# Nanobody variants against a heavy-metal-associated domain-containing protein

The target is a heavy-metal-associated domain-containing protein from Cytophagales, possibly a single domain of it.

Target sequence: MTLKAMAHGRYILNFKGIPPLPADDMKLIRSKTQLVDASRKTLLVEGNEETVMNELARKLPQWTVSKESCYTVPTTRPAVQKPPKS

Starting nanobody, numbered sequentially along the chain: QVQLQESGGGLVQAGGSLRLSCAASGRTSNILLTGWYRQAPGKEREFVATIDMTDIPDYADSVKGRFTISRDNAKNTVYLQMNSLKPEDTAVYYCAAAYSYTRSRARRPEFYEYWGQGTQVTVSS

Here is the predicted structure of the unmutated complex.
Amino acid sequence: MTLKAMAHGRYILNFKGIPPLPADDMKLIRSKTQLVDASRKTLLVEGNEETVMNELARKLPQWTVSKESCYTVPTTRPAVQKPPKS
Amino acid sequence: QVQLQESGGGLVQAGGSLRLSCAASGRTSNILLTGWYRQAPGKEREFVATIDMTDIPDYADSVKGRFTISRDNAKNTVYLQMNSLKPEDTAVYYCAAAYSYTRSRARRPEFYEYWGQGTQVTVSS
Repeated sequence: MTLKAMAHGRYILNFKGIPPLPADDMKLIRSKTQLVDASRKTLLVEGNEETVMNELARKLPQWTVSKESCYTVPTTRPAVQKPPKS
Repeated sequence: QVQLQESGGGLVQAGGSLRLSCAASGRTSNILLTGWYRQAPGKEREFVATIDMTDIPDYADSVKGRFTISRDNAKNTVYLQMNSLKPEDTAVYYCAAAYSYTRSRARRPEFYEYWGQGTQVTVSS
């Protein structure tokens, strides 16, 4: 048992196709995560790392899945890199 | 590029029911959030209910348990079923829609890009 399976974070899910977003995919995402933001075909979710990066990534081949927290380190202008709106 | 048309308002006695409809036309497939807001004379527009693209509703405390928001995707229509109406529910009810969703701002009318013209609901005592 690893503590990383219990880890909570923010993840970006980007739909590869054309809207509308598939209803079954959205139901699965909402059942396993907390939806924070959505715009067009990009979702920001909070959830367990194992669930999002492994389970959802495997079950959602039409989506790319990545961890959000990367921008807090590399840039001096975070508002430009990731819009803080919403 | 979305038009919203409310219907179903009217005069009803306290304790009665009304069902409001919000029919959407145009690029409706990109709508991620739809909501109902109301404005009484001399008051600010206030949040009533929202429904997101996965049919998860949210309600103002003042209407919770009495109002139900729902969506019929085949008709591109969102409904507000209003039961146990009170004179305090008297207002113009507005439908609003957004192409985005933000959990923290979804109750704020400034978040919404598209608005209907409103439908009057009057609850007599």

All structures and effects on binding here come from computational prediction, and none is measured.

## CDR contacts with the target's loop, strand and helix

Trial 1 builds S29->T, in CDR1, from the starting design, which is the first parent. The variant is predicted to bind neither more strongly nor more weakly. Serine and threonine both rest against target loop residue P20, so the extra methyl seems to add little, and S29 stays.

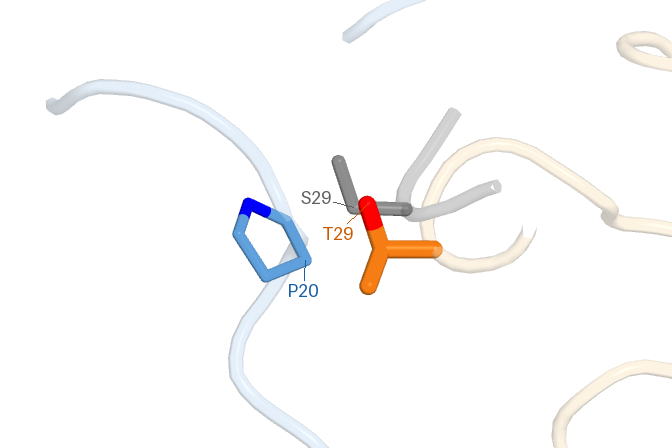
S29->T beside target P20, with the old side chain gray, the new one orange and target residues blue. Dashes in these pictures mark polar contacts in a single prediction; the description keeps to bonds found in a majority of the models.

With Y101->L in CDR3, trial 2, the modelled association deteriorates. The parent's tyrosine lies along target strand residues L35, V36 and D37 and makes a backbone-to-backbone hydrogen bond with A38. The variant cannot be placed reliably, perhaps because leucine lacks a broad ring to cover the strand.

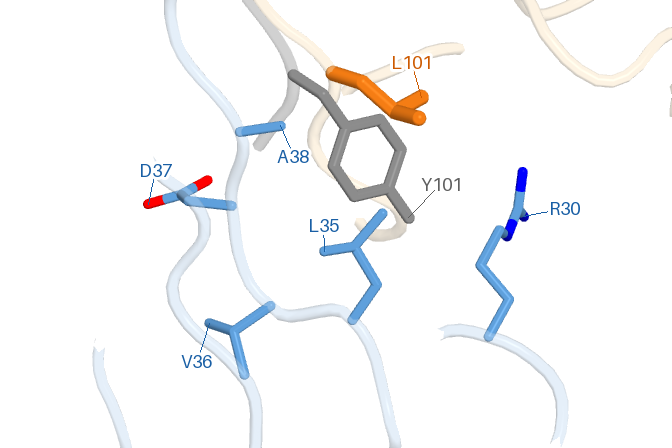
Y101->L with target R30 and L35 to A38.

Trial 3 changes CDR1 by L32->N, and predicted binding is impaired. Leucine sits against target A38 and S39, whereas the asparagine variant has no dependable pose. A polar amide is probably a poor replacement for that nonpolar packing.

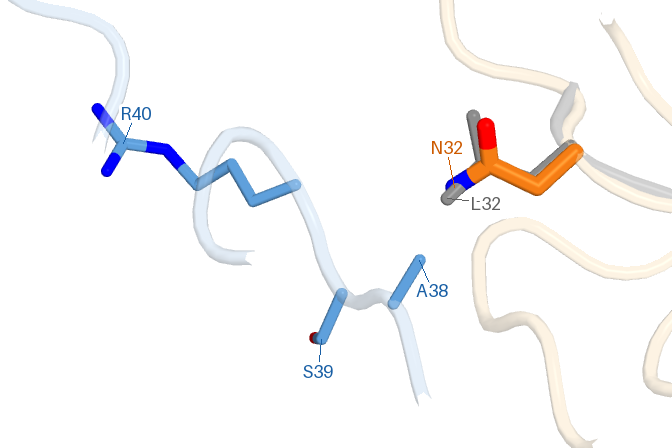
L32->N laid onto the parent's pose, near target A38, S39 and R40.

Trial 4 builds Y101->R, which is computed to be the weaker binder. The tyrosine's fit along target L35 to A38 gives way to an uncertain placement. Arginine could in principle pair with target D37, but a flexible, charged chain appears ill suited to this largely nonpolar stretch.

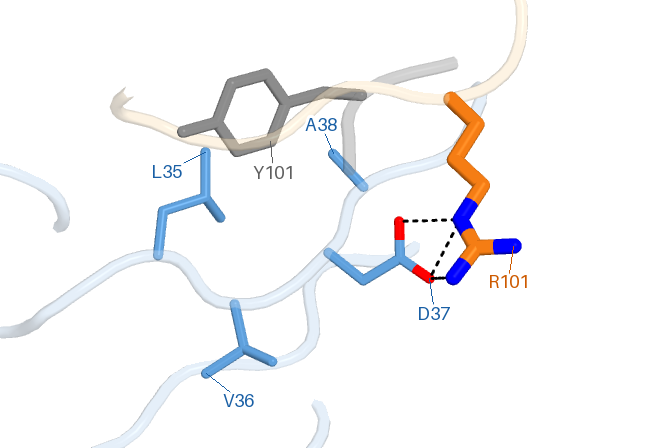
Y101->R against target L35, V36, D37 and A38.

With D52->P in CDR2 and Y101->L together, trial 5, the predicted association worsens. The parent's D52 forms a salt bridge with R30 on the target helix, which proline cannot do, and no clear pose emerges. Since Y101->L is unfavorable alone, the proline's share is unknown.

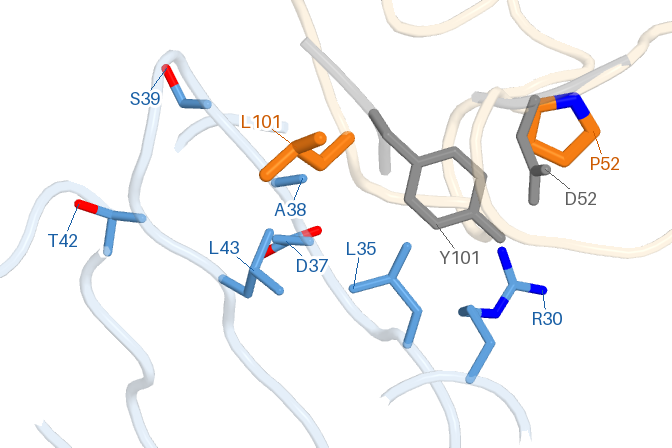
D52->P and Y101->L laid onto the parent's pose, with target residues including R30, L35, D37 and A38.

Trial 6 changes CDR3 by S100->V, with no net effect on computed binding. Valine leans on target S39 as serine does, while the pose shifts and binder I56 loses touch with target R30. The position seems to accept either small side chain, and the parent keeps serine.

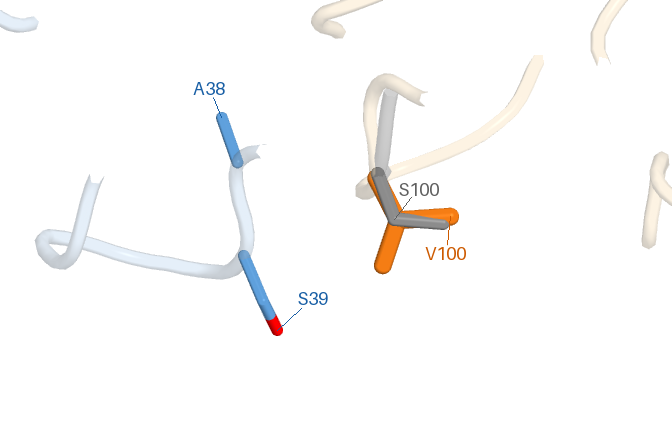
S100->V beside target A38 and S39.

Trial 7 combines T54->N in CDR2 with Y101->W, and the variant is expected to bind more weakly. In the parent, T54 touches target M26 and R30 and hydrogen-bonds to the latter; the variant's contacts are uncertain. Tryptophan may be too bulky for the tyrosine's place on the strand, but either substitution could be responsible.

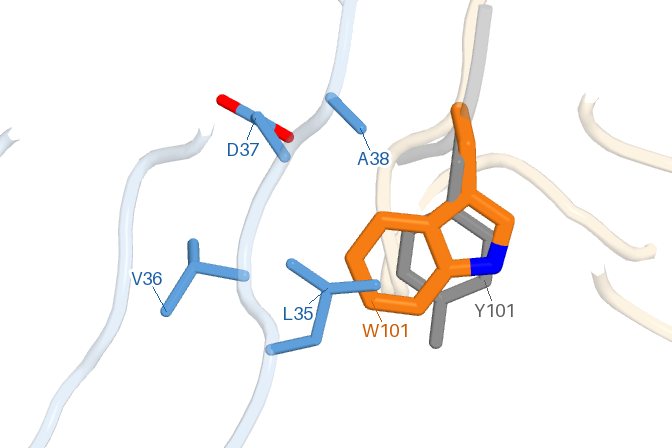
Y101->W laid onto the parent's pose, along target L35 to A38.

With T34->M in CDR1 and T54->I, trial 8, the modelled association seems to hold. Binder T34 has no persistent target contact, and isoleucine lacks the hydroxyl that T54 can offer target R30. That hydroxyl may be dispensable, although the variant's pose is too uncertain to confirm it. Neither substitution is kept.

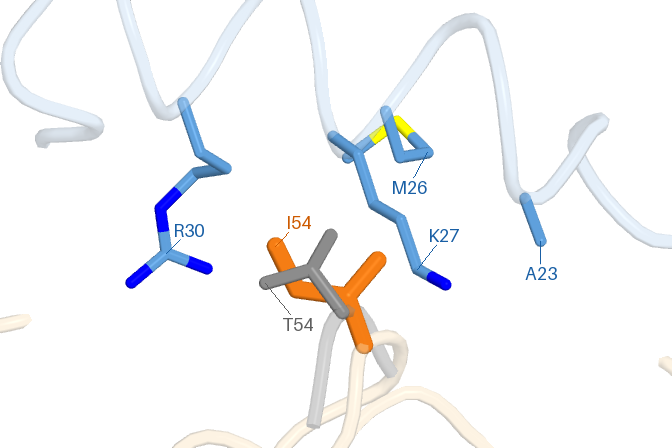
T54->I among target A23, M26, K27 and R30.

Trial 9 changes the binder by Y101->T, and the prediction is impaired binding. No trustworthy pose replaces the tyrosine's contacts with target L35 to A38. Threonine has a hydroxyl but little reach, which suggests, alongside the other replacements, that the size and shape of tyrosine matter.

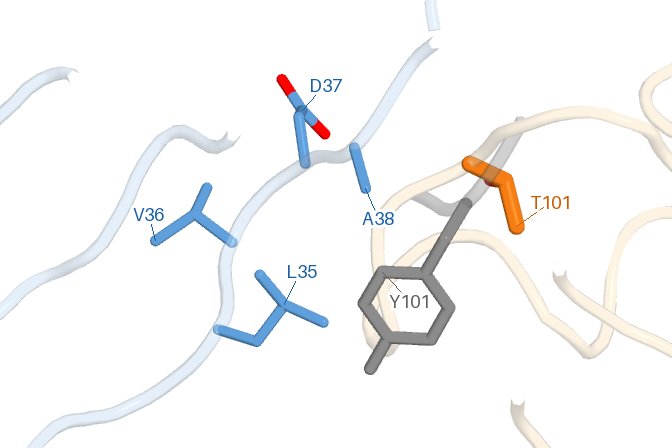
Y101->T laid onto the parent's pose, along target L35 to A38.

## CDR1 and CDR2 at the target's loops and helix

Trial 10 builds N30->L in CDR1, which is predicted to be the stronger binder. Asparagine only grazes target P19, while leucine settles against it, plausibly because a nonpolar side chain suits the proline ring. Binder Y99 also gains a backbone hydrogen bond with target R40, and binder I56 loses its contact with target R30. This variant becomes the parent.

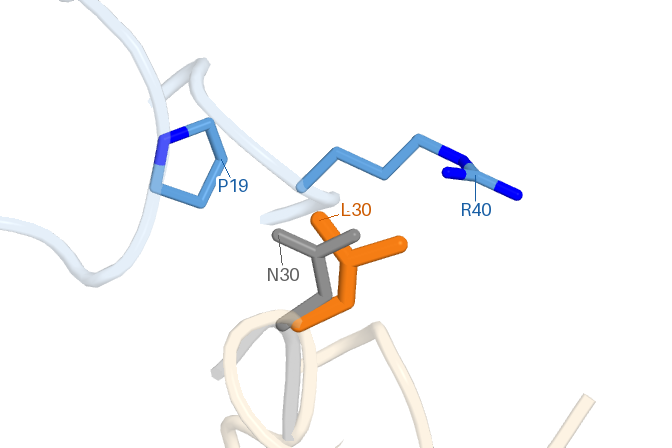
N30->L near target P19 and R40, with the old binder laid onto the new pose.

With D52->T, trial 11, the computed association deteriorates sharply. Neutral threonine cannot keep the salt bridge to target R30, and the binder has no well-defined placement. This substitution stands alone, so it points to the charge pair as an anchor.

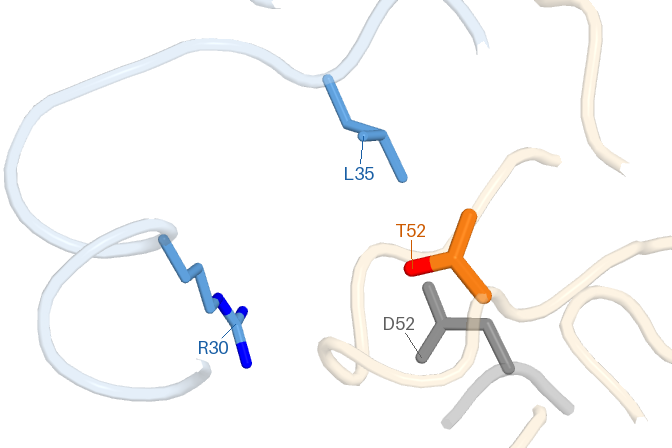
D52->T with target R30 and L35.

Trial 12 changes the binder by T54->W, and a large impairment of binding is predicted. Threonine fits against target M26 and R30, but the tryptophan variant finds no reliable pose. Given that isoleucine is tolerated in trial 8, limited room beside the helix is a likely cause.

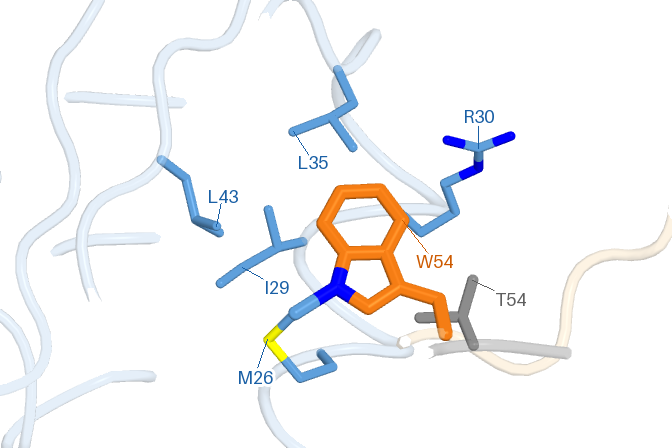
T54->W among target M26, I29, R30, L35 and L43.

Trial 13 combines L32->F with A106->R in CDR3, giving a stronger binder in the model. Phenylalanine keeps the contacts with target A38 and S39 and also reaches L21 and R40. Binder I56 returns to target R30, while the bond from binder Y99 to target R40 disappears. Position 106 has no lasting target contact before or after, so the larger ring is a plausible explanation, but the trial does not separate the two substitutions. Both pass into the parent.

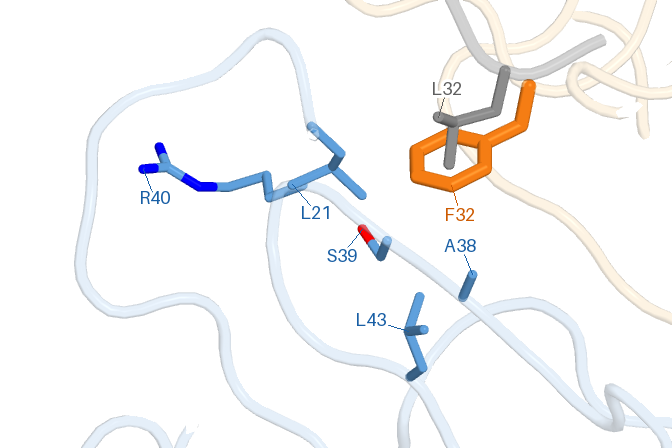
L32->F among target L21, A38, S39, R40 and L43.

## Around the target strand and C-terminal segment

With Y101->F and F111->V in CDR3, trial 14, the predicted association falls steeply. Phenylalanine preserves the packing along target L35 to A38 and the backbone bond to A38, and valine gives up only a glancing contact with target P78. The contacts do not explain so large a loss, which could come from either substitution or both.

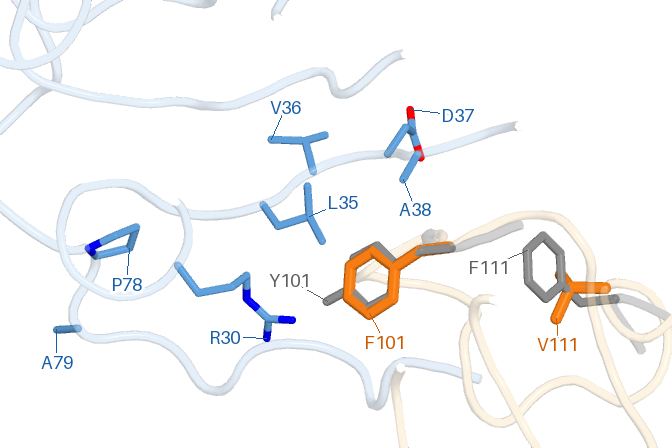
Y101->F and F111->V with target residues including L35 to A38 and P78.

Trial 15 changes CDR3 by R105->Y, with no net effect on modelled binding. Arginine lies against target P78, whereas tyrosine makes no consistent contact. That interaction appears to contribute little, and the parent is unchanged.

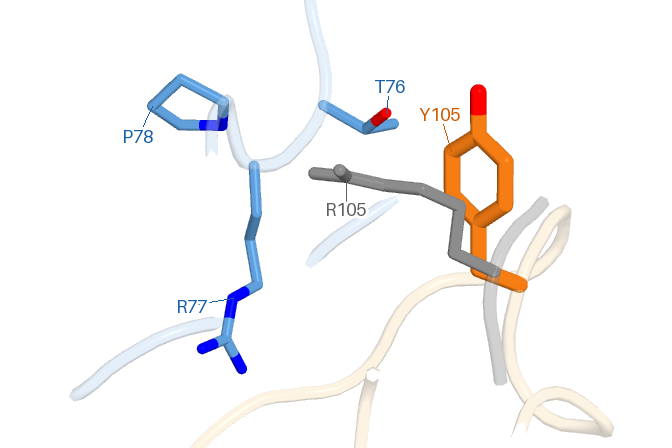
R105->Y near target T76, R77 and P78.

Trial 16 pairs F32->E with I56->Q in CDR2, and the variant is computed to be a far weaker binder. In the parent, F32 covers target L21 and A38 to R40, and I56 meets target R30; the variant has no credible pose. Both substitutions put polar groups where nonpolar ones pack, a probable cost that cannot be divided between them.

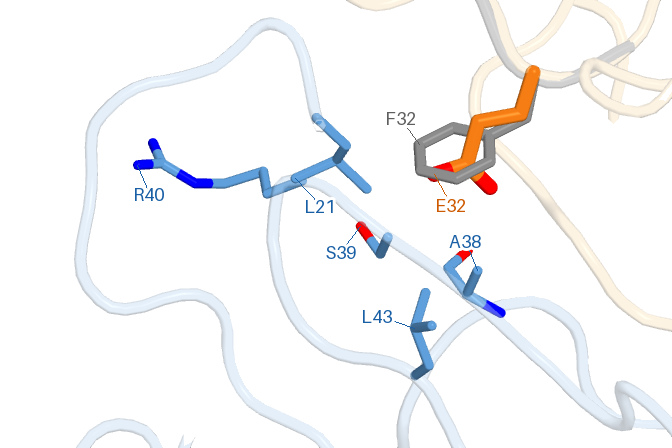
F32->E laid onto the parent's pose, among target L21, A38, S39, R40 and L43.

With T102->S in CDR3, trial 17, the predicted association improves. Both residues hydrogen-bond to target D37, so the contacts leave the gain unexplained. Dropping the methyl may let the hydroxyl or backbone sit more comfortably. S102 joins the parent.

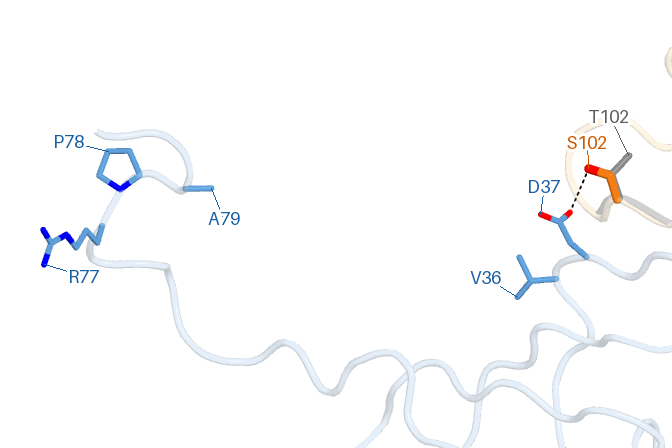
T102->S with target V36, D37 and R77 to A79.

Trial 18 changes CDR3 by R103->P, and expected binding is severely impaired. Despite lying near the like-charged target R10, arginine forms a salt bridge with target E46, hydrogen-bonds to Q34, and both packs against V36 and pairs with its backbone. Proline merely brushes target L35 and V36. Binder Y101 also loses its contact with target V36, and binder S102 its bond to target D37. With neither a charge nor a backbone NH, proline probably loosens the whole strand pairing.

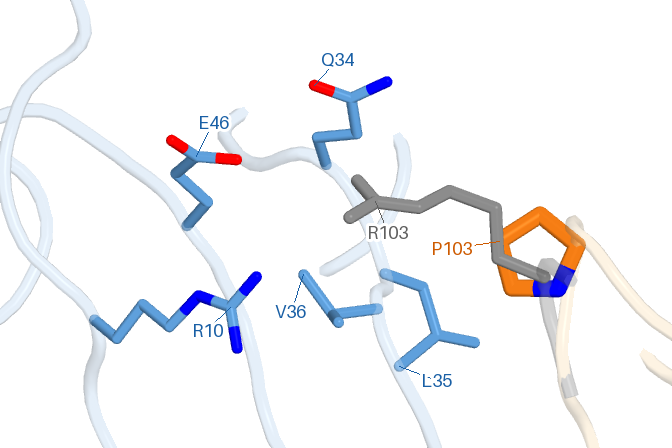
R103->P among target R10, Q34, L35, V36 and E46.

Trial 19 builds S102->A, predicted to be the weaker binder. The hydrogen bond to target D37 is lost, and alanine only skims target V36 and D37, although binder S100 gains contact with target S39. The hydroxyl that serine and threonine share therefore seems useful here.

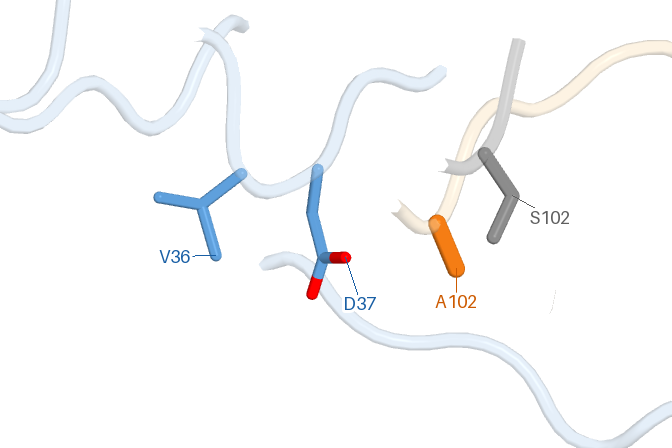
S102->A beside target V36 and D37.

## The whole interface

The best design in the series is the trial 17 variant, carrying N30->L, L32->F, T102->S and A106->R. It is predicted to bind far better than the start, with a confidently modelled interface.

Final sequence: QVQLQESGGGLVQAGGSLRLSCAASGRTSLIFLTGWYRQAPGKEREFVATIDMTDIPDYADSVKGRFTISRDNAKNTVYLQMNSLKPEDTAVYYCAAAYSYSRSRRRRPEFYEYWGQGTQVTVSS

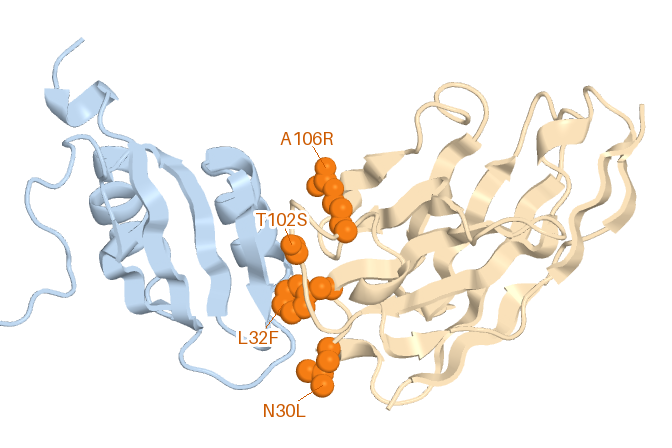
The final complex, with the target pale blue, the binder pale orange and side chains that differ from the start as orange spheres.

Along the target strand, the predictions favor a CDR3 that pairs its backbone with target V36 and A38. They prefer tyrosine at binder position 101, a small hydroxyl-bearing residue at 102 for target D37, with serine ahead of threonine, and arginine at 103 to reach target Q34 and E46.

At the helix, they favor an acidic residue at binder position 52 opposite target R30, with a compact side chain at 54 and nonpolar packing from binder M53 and I56. In CDR1 they favor hydrophobic residues: leucine at 30 against target P19, and phenylalanine at 32, tested only together with A106->R, against target L21 and A38 to R40.

The changes to avoid, by these predictions, are replacing binder Y101, removing the charge at 52 or the hydroxyl at 102, and introducing a polar residue at 32, tryptophan at 54 or proline at 103. The substitutions tried at binder positions 29, 100 and 105 make little predicted difference.